# Side-chain swaps in a minibinder against a DUF5071 protein

The site on the target, a DUF5071 domain-containing protein from Eubacteriales, posed a problem of mixed chemistry. Leucines, prolines and aromatic rings lay among acidic and amide side chains, so a binder had to cover nonpolar surface without leaving polar groups short of partners.

Target sequence: MEGSKMNNMQNIYEMLDWKNPSEIQVEGMRLAKEISDLSLLILPPAAPSVWECCAQILCEKTDLVLEPYLDRLLEWLQDLNWPGALLILDRLKIFSGKKLKTPFINCFTYASNLNNEEGLMWLDYLSELLDNEQLKAELSREIIEKLQDHYKNWGFWYDE

Starting binder, 64 residues: MSKKEEKELKQQKKVAKKKGKRAKKLLKETGDLDLAIKALESYAEIATPPLLEFYEEHIEELKK

A model of the two together, with the target as the first chain:
């Protein structure tokens, strides 16, 4: 029974690979929607080529279901080039501000202290979440101003 | 292509454009073309197919 479940997950990941025909990916996503342990769908180590399909499934879940995973979802925003990251960003733009507040502040603080290009890029993408008015209402003026100043100075190529 | 697919492609193109501008800035600041190309190649290694094409375009533009 346990080996059958592990083989089933591996088969699902193989179906989700972006190189497959879309009908195979759709069938894999149908099977994966029944997975209750969402940690299996967050940046799974199988390959980045399955992350887009995983993100699509995660975006269908409610705020209540996703709340325990917010730290890991924010980690997915380290680079919007990562498969699925734009989907996760858009999903978090409509997330409950009260639920997102603490994970967001923790992520902001961690990224701010990296003092490297990866941290700067992550802060640029975190500033995109200021489009979430519910979150913005929960944040201090200081944090909002730091993110807006960062976006102005580092993110300007994004807007053209 | 559907309107949803057009929006997704536009967003992907913006991501690649930003990375291309970063690579151009890196080249200007360091004078190191190989470093700038390697940065774009690292993004391309995990890019979905539409992004991959945009990165390949940026790499060729840097070589000119």
């Amino acid at each position: 029974m346990e080996g059958s479940k592990m083989n089933n997950m591996q088969n699902i990941y193989e179906m989700l690979d972006w190189k497959n025909p879309s009908e195979i990916q759709v069938e894999g996503m149908r099977l994966a929607k029944e997975i209750s342990d969402l940690s299996l769908l967050i940046l799974p180590p199988a390959a980045p080529s399955v992350w887009e399909c995983c993100a699509q499934i995660l975006c269908e879940k409610t705020d209540l279901v996703l709340e325990p995973y917010l730290d890991r979802l924010l980690e997915w925003l380290q680079d919007l080039n990562w498969p699925g990251a734009l989907l996760i960003l858009d999903r978090l733009k409509i997330f409950s501000g009260k639920k997102l507040k603490t994970p967001f502040i923790n992520c902001f603080t961690y990224a701010s202290n990296l003092n490297n290009e990866e941290g700067l890029m992550w802060l640029d993408y975190l500033s995109e979440l200021l489009d979430n008015e519910q979150l913005k209402a929960e944040l201090s003026r200081e944090i909002i101003e730091k993110l807006q100043d960062h976006y102005k100075n580092w993110g300007f190529w994004y807007d053209e | 292509m559907s309107k949803k697919e057009e929006k997704e492609l536009k967003q992907q193109k913006k991501v690649a454009k930003k990375k291309g501008k970063r690579a151009k800035k890196l080249l200007k600041e360091t004078g190191d073309l190989d470093l700038a190309i390697k940065a774009l190649e690292s993004y391309a290694e995990i890019a979905t197919p539409p992004l991959l094409e945009f990165y390949e375009e940026h790499i060729e533009e840097l070589k000119k």

All structures and binding outcomes here were computed, and none was measured. Each variant was made from, and compared with, the best design so far, called the template.

## 1. Positions 11 and 19

Per the model, histidine in place of Gln11 with phenylalanine in place of Lys19 probably lowered affinity. On the binder's first helix, Gln11 had rested against the target's Leu86, and Lys19 had formed a salt bridge with its Asp79. Phenylalanine cannot pair with an acid, but the variant had no reliable pose and neither swap could be singled out.

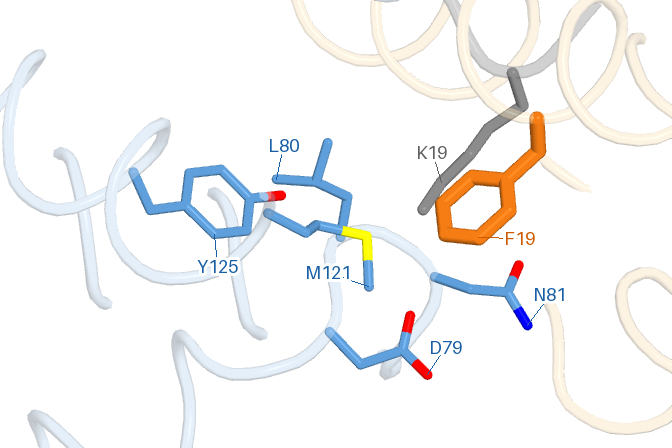
Phenylalanine (orange) in place of Lys19 (gray), with target residues including Asp79 and Tyr125 (blue). In every panel, a dashed line is a polar contact in that particular model; the discussion ignores those that don't recur across predictions.

## 2. Positions 17 and 55

With histidine in place of Lys17 and glutamine in place of Tyr55, the binder was expected to grip more loosely than the template. Lys17 had touched the target's Glu160, while Tyr55, on the third helix, had hydrogen-bonded to and leaned against its Asn81. Either swap might have been responsible; no dependable complex emerged.

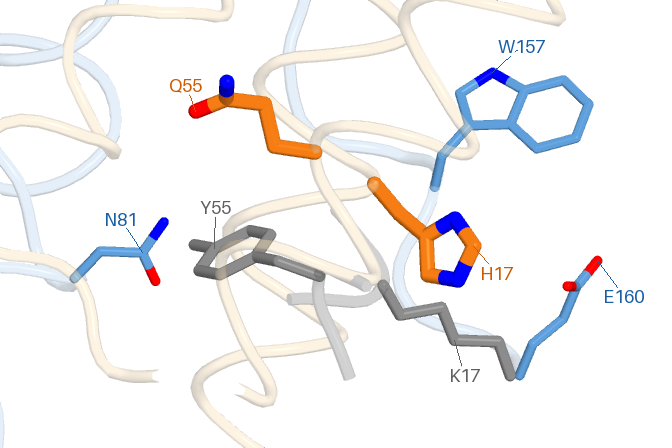
Histidine in place of Lys17 and glutamine in place of Tyr55, with target Asn81, Trp157 and Glu160.

## 3. Position 43

Glutamine in place of Tyr43 was predicted to be detrimental to binding. This second-helix residue had hydrogen-bonded through its backbone to the target's Asn81. Glutamine has the same backbone, so the ring may have helped to position it, although the variant's placement was too uncertain to tell.

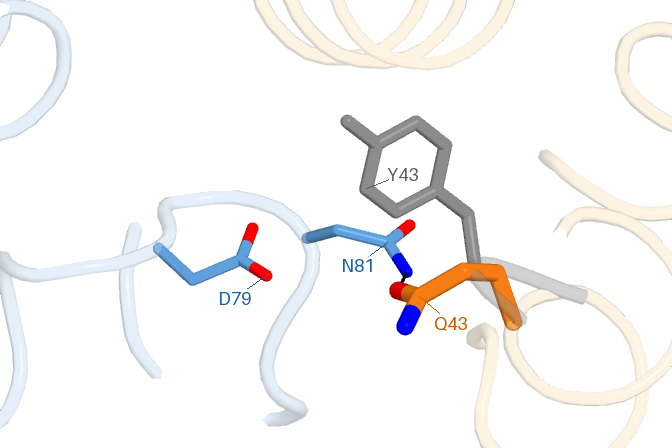
Glutamine in place of Tyr43, with target Asp79 and Asn81.

## 4. Positions 22 and 46

The computed outcome for methionine in place of Arg22 with aspartate in place of Ile46 was a loss. Arg22 had paired with the target's Glu117 and lain against its Trp154 and Trp157. Ile46, on the second helix, had covered target Pro48 and Trp82, nonpolar partners that would probably suit a carboxylate poorly. The variant could not be placed reliably.

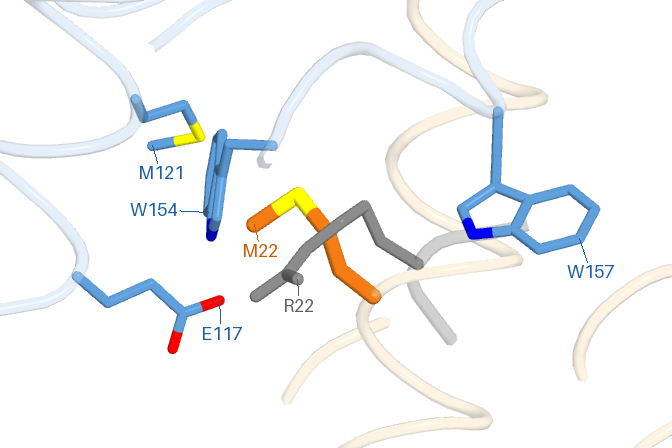
Methionine in place of Arg22, with target Glu117, Met121, Trp154 and Trp157.

## 5. Position 19

According to the model, tryptophan in place of Lys19 probably reduced affinity. The swap removed the charge that had paired with the target's Asp79, and left the binding geometry unresolved. The missing charge, the added bulk or both may have mattered.

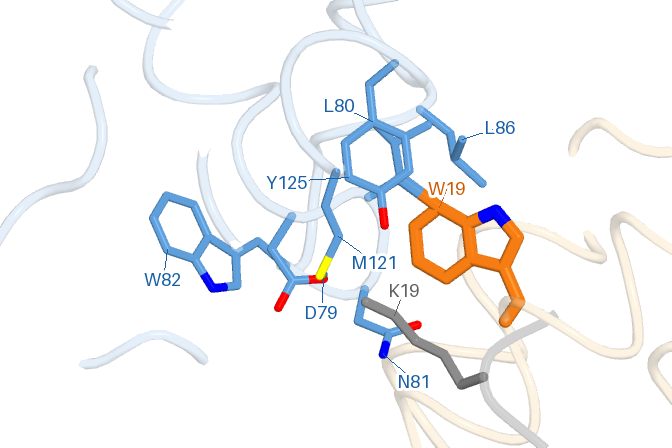
Tryptophan in place of Lys19, with target residues including Asp79, Asn81 and Tyr125.

## 6. Position 23

With valine in place of Ala23, the binder was expected to hold about as tightly as the template. Neither side chain touched the target consistently from this first-helix position. The pose shifted, and the target's Asn81 gained hydrogen bonds to binder Gln12 and Lys19 while losing its bond to Tyr43 and its packing with Tyr55. These changes may have cancelled, and the swap was not kept.

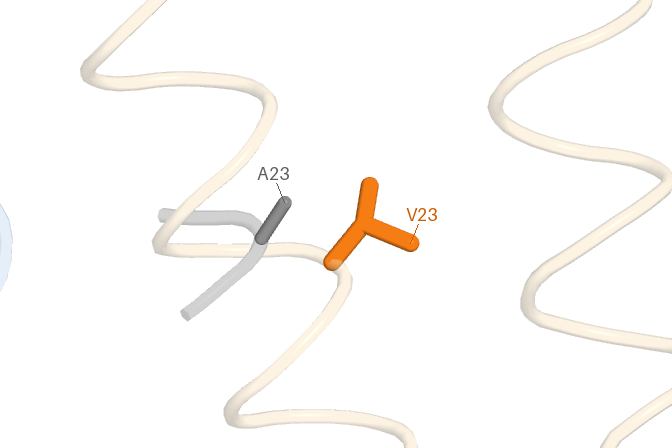
Valine in place of Ala23, with no target residue near enough to draw.

## 7. Positions 14 and 55

Leucine in place of Lys14 with threonine in place of Tyr55 was predicted to harm binding. Lys14 had no regular partner on the target, whereas threonine was probably too short to reproduce Tyr55's contacts with target Asn81. That reading fitted variant 2, but the swaps were not separated and no trustworthy pose was obtained.

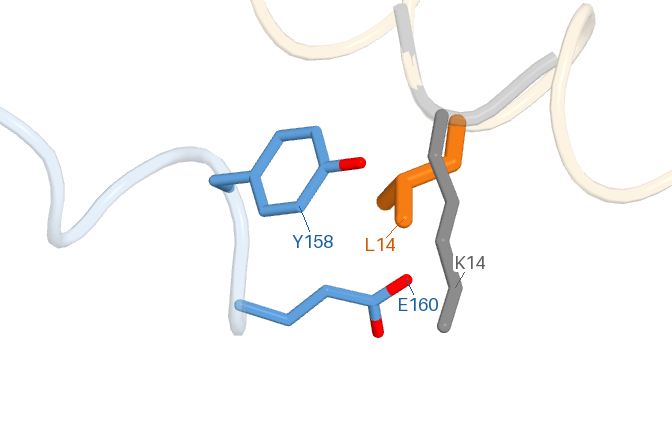
Leucine in place of Lys14, overlaid on the template's pose, with target Tyr158 and Glu160.

## 8. Positions 11 and 22

Against the template, the modelled result for lysine in place of Gln11 with serine in place of Arg22 was a loss. One swap put a charge where glutamine had met the target's Leu86, and the other removed the partner of its Glu117. Without a credible bound structure, the cause remained open.

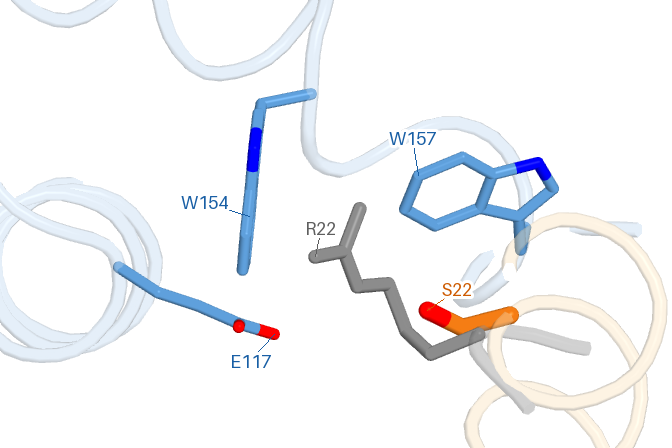
Serine in place of Arg22, overlaid on the template's pose, with target Glu117, Trp154 and Trp157.

## 9. Position 22

Per the model, methionine in place of Arg22 probably did not alter affinity. Methionine settled against the target's Met121, giving up arginine's contacts with its Glu117, Trp154 and Trp157. The swap was not retained, but its neutrality pointed to the aspartate at binder position 46 as the likely liability in variant 4.

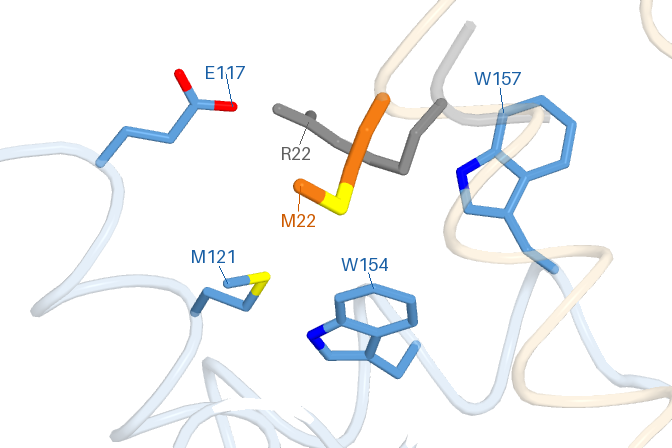
Methionine in place of Arg22, with target Glu117, Met121, Trp154 and Trp157.

## 10. Position 22

With isoleucine in place of Arg22, the predicted grip was about as tight as the template's. Isoleucine only grazed the target's Met121, while binder Ile46 picked up target Trp51. The salt bridge to target Glu117 again appeared dispensable, perhaps because water competes for exposed charges. The starting design remained the template.

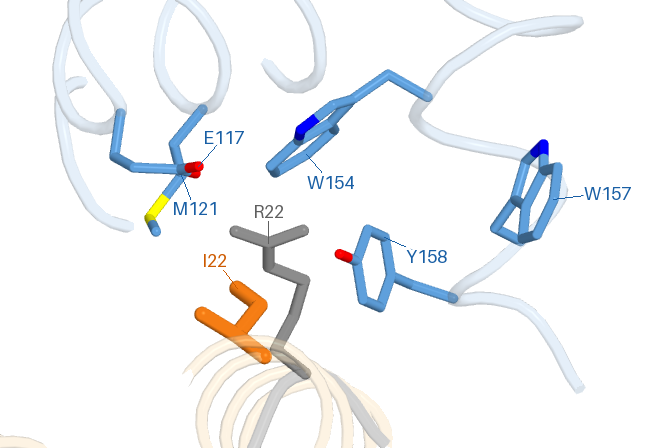
Isoleucine in place of Arg22, with target residues including Glu117, Met121 and Trp157.

## 11. Position 8

Leucine in place of Glu8 was predicted to be highly beneficial. Glutamate had made no lasting target contact from this early turn of the first helix, whereas leucine nestled against the target's Leu86 and Leu87. Burying these nonpolar side chains together plausibly explained the gain. Binder Ile46 also reached target Trp51, although binder Lys18 lost its salt bridge to target Asp124. This variant became the template.

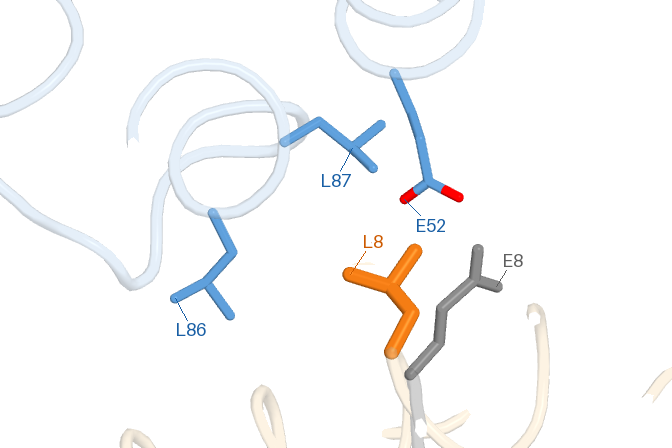
Leucine in place of Glu8, with target Glu52, Leu86 and Leu87.

## 12. Positions 15 and 22

The computed outcome for tyrosine in place of Val15 with serine in place of Arg22 was a large loss. In the new template, Val15 had fitted against the target's Leu80 and Asn81, and Arg22 had paired with its Glu117. The variant could not be positioned with confidence. Since position 22 had tolerated other swaps, crowding by tyrosine seemed the likelier cause.

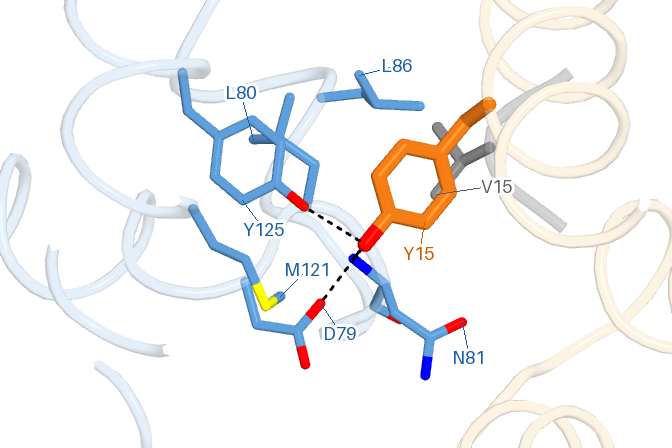
Tyrosine in place of Val15, with target residues including Leu80, Asn81 and Leu86.

## 13. Position 19

In the model, glycine in place of Lys19 probably lowered affinity. The salt bridge to the target's Asp79 vanished, as did binder Tyr43's hydrogen bond to target Asn81, among other rearrangements. Both small and large replacements had now fared poorly, suggesting that the charge mattered, though glycine may also have loosened the helix.

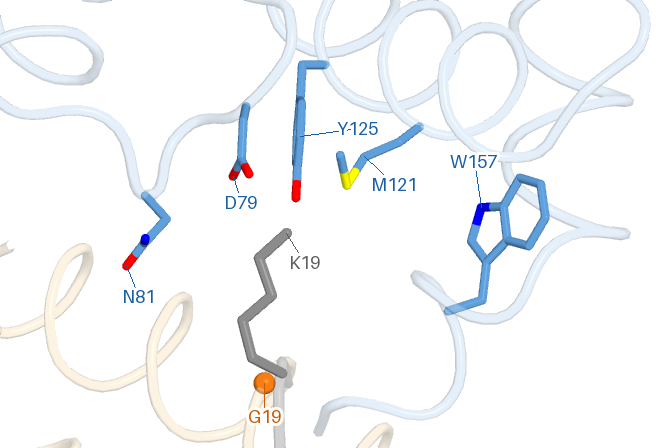
Glycine in place of Lys19, with target residues including Asp79, Asn81 and Tyr125.

## 14. Position 48

With tryptophan in place of Thr48, the binder was expected to hold the target more loosely than the template did. From the loop between the second and third helices, threonine had touched the target's Trp18 and Pro83. Tryptophan kept the proline contact and added a backbone hydrogen bond to target Asn81, but no longer met Trp18, and binder Tyr43 lost its own bond to Asn81. The large ring may have reseated the loop.

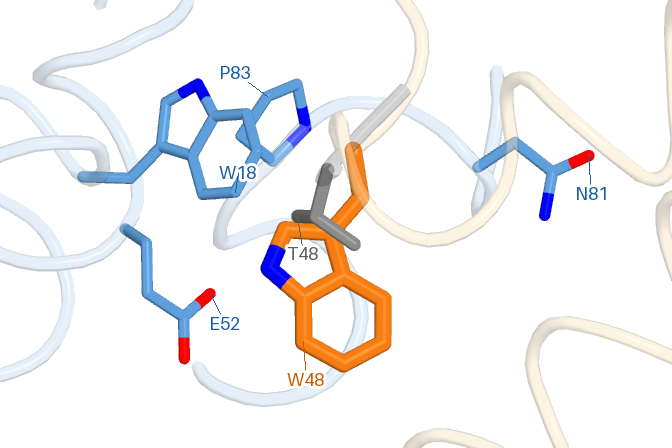
Tryptophan in place of Thr48, with target Trp18, Glu52, Asn81 and Pro83.

## 15. Positions 12 and 55

Tryptophan in place of Gln12 with leucine in place of Tyr55 was predicted to be detrimental. Tryptophan lay against the target's Leu86, as glutamine had, but leucine, lacking a hydroxyl, merely brushed its Asn81. Despite new contacts elsewhere, binder Leu8 also lost target Leu87. All the variants lacking Tyr55 had scored below their templates, although each carried a second swap.

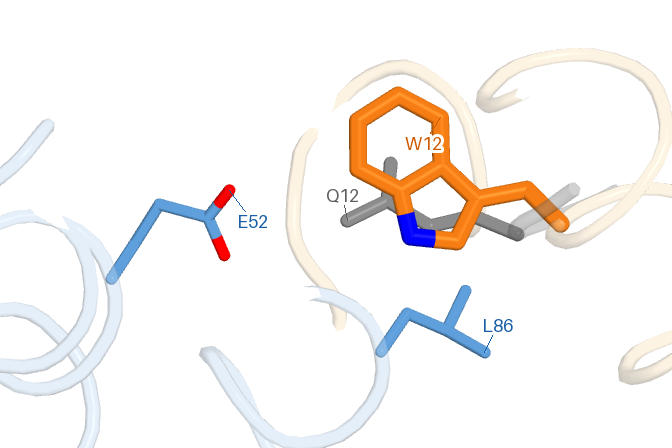
Tryptophan in place of Gln12, with target Glu52 and Leu86.

## 16. Position 15

Relative to the template, the modelled result for tryptophan in place of Val15 was a large loss. Valine had sat against the target's Leu80 and Asn81, and tryptophan gave no reliable complex. This single swap supported the inference from variant 12 that the position had no room for a bulky ring.

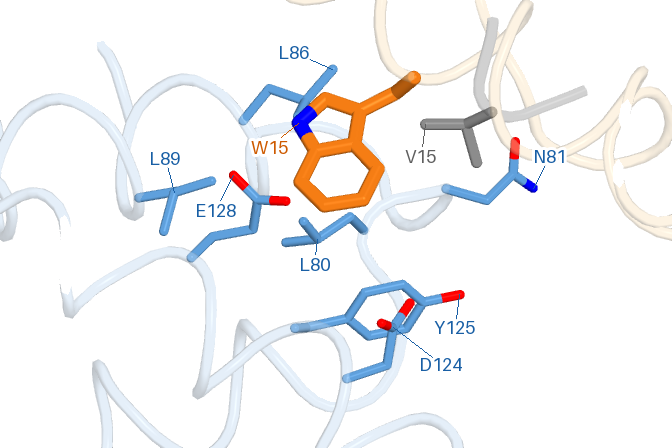
Tryptophan in place of Val15, with target residues including Leu80, Asn81 and Leu86.

## 17. Positions 22 and 52

Per the model, serine in place of Arg22 with arginine in place of Leu52 probably boosted affinity. Position 22 exchanged its salt bridge to the target's Glu117 for contact with its Phe156. Position 52, on the third helix, had no steady target partner before or after.

Elsewhere, binder Lys7 and Gln11 formed a salt bridge and a hydrogen bond, respectively, with target Asp90. Binder Val15 regained target Leu86, while binder Ile46 lost target Trp51 and Trp82. Better seating of the first helix may have explained the gain, but neither swap could be credited alone. Both were carried into the new template.

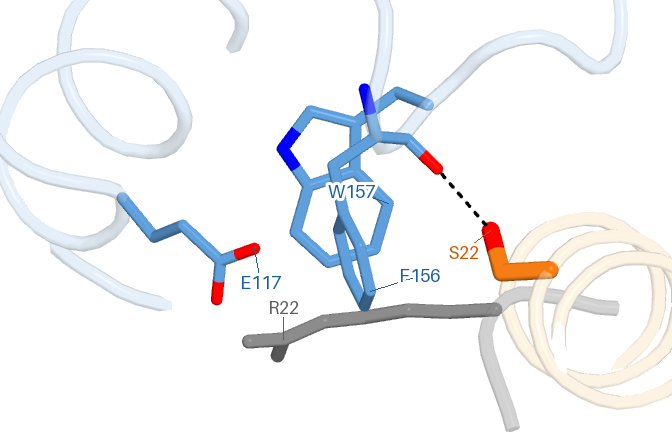
Serine in place of Arg22, with target Glu117, Phe156 and Trp157.

## 18. Position 11

With phenylalanine in place of Gln11, the predicted grip was far looser than the template's. Glutamine had both rested on the target's Leu86 and hydrogen-bonded to its Asp90. Phenylalanine could not supply that bond and may have been too broad, though the variant's pose was uncertain. Histidine and lysine here had also accompanied losses, each alongside another swap.

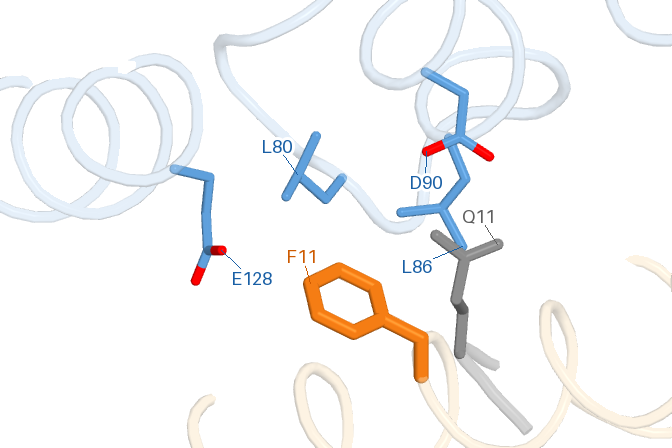
Phenylalanine in place of Gln11, with target Leu80, Leu86, Asp90 and Glu128.

## The final design and the target's preferences

Variant 17 was the best overall and was predicted to bind far better than the start, with a confidently modelled interface. It carried leucine in place of Glu8, serine in place of Arg22 and arginine in place of Leu52.

Final sequence: MSKKEEKLLKQQKKVAKKKGKSAKKLLKETGDLDLAIKALESYAEIATPPLREFYEEHIEELKK

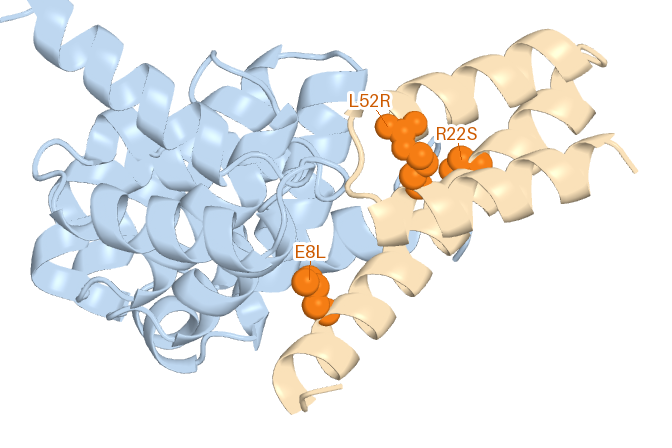
The whole final complex, with the target in pale blue, the binder in pale orange and the side chains that differ from the start as orange spheres.

The predictions favored a first helix that matched the site's mixed chemistry. Its nonpolar contacts came from leucine at position 8, against target Leu86 and Leu87, and a compact valine at 15, against target Leu80, Asn81 and Leu86. Glutamine at 11 and lysine at 19 suited target Asp90 and Asp79, respectively. Binder Lys7 and Lys18 also paired with target acids but were never varied, while position 22 did not need a charge.

Beyond that helix, the predictions favored keeping binder Tyr43 and Thr48, and probably Tyr55 and a nonpolar Ile46, around the target's Asn81 loop and its Trp18 and Pro48. They argued against bulky rings at binder positions 11, 15 and 48, against removing the positive charge at 19 and, less directly, against placing an acid at 46.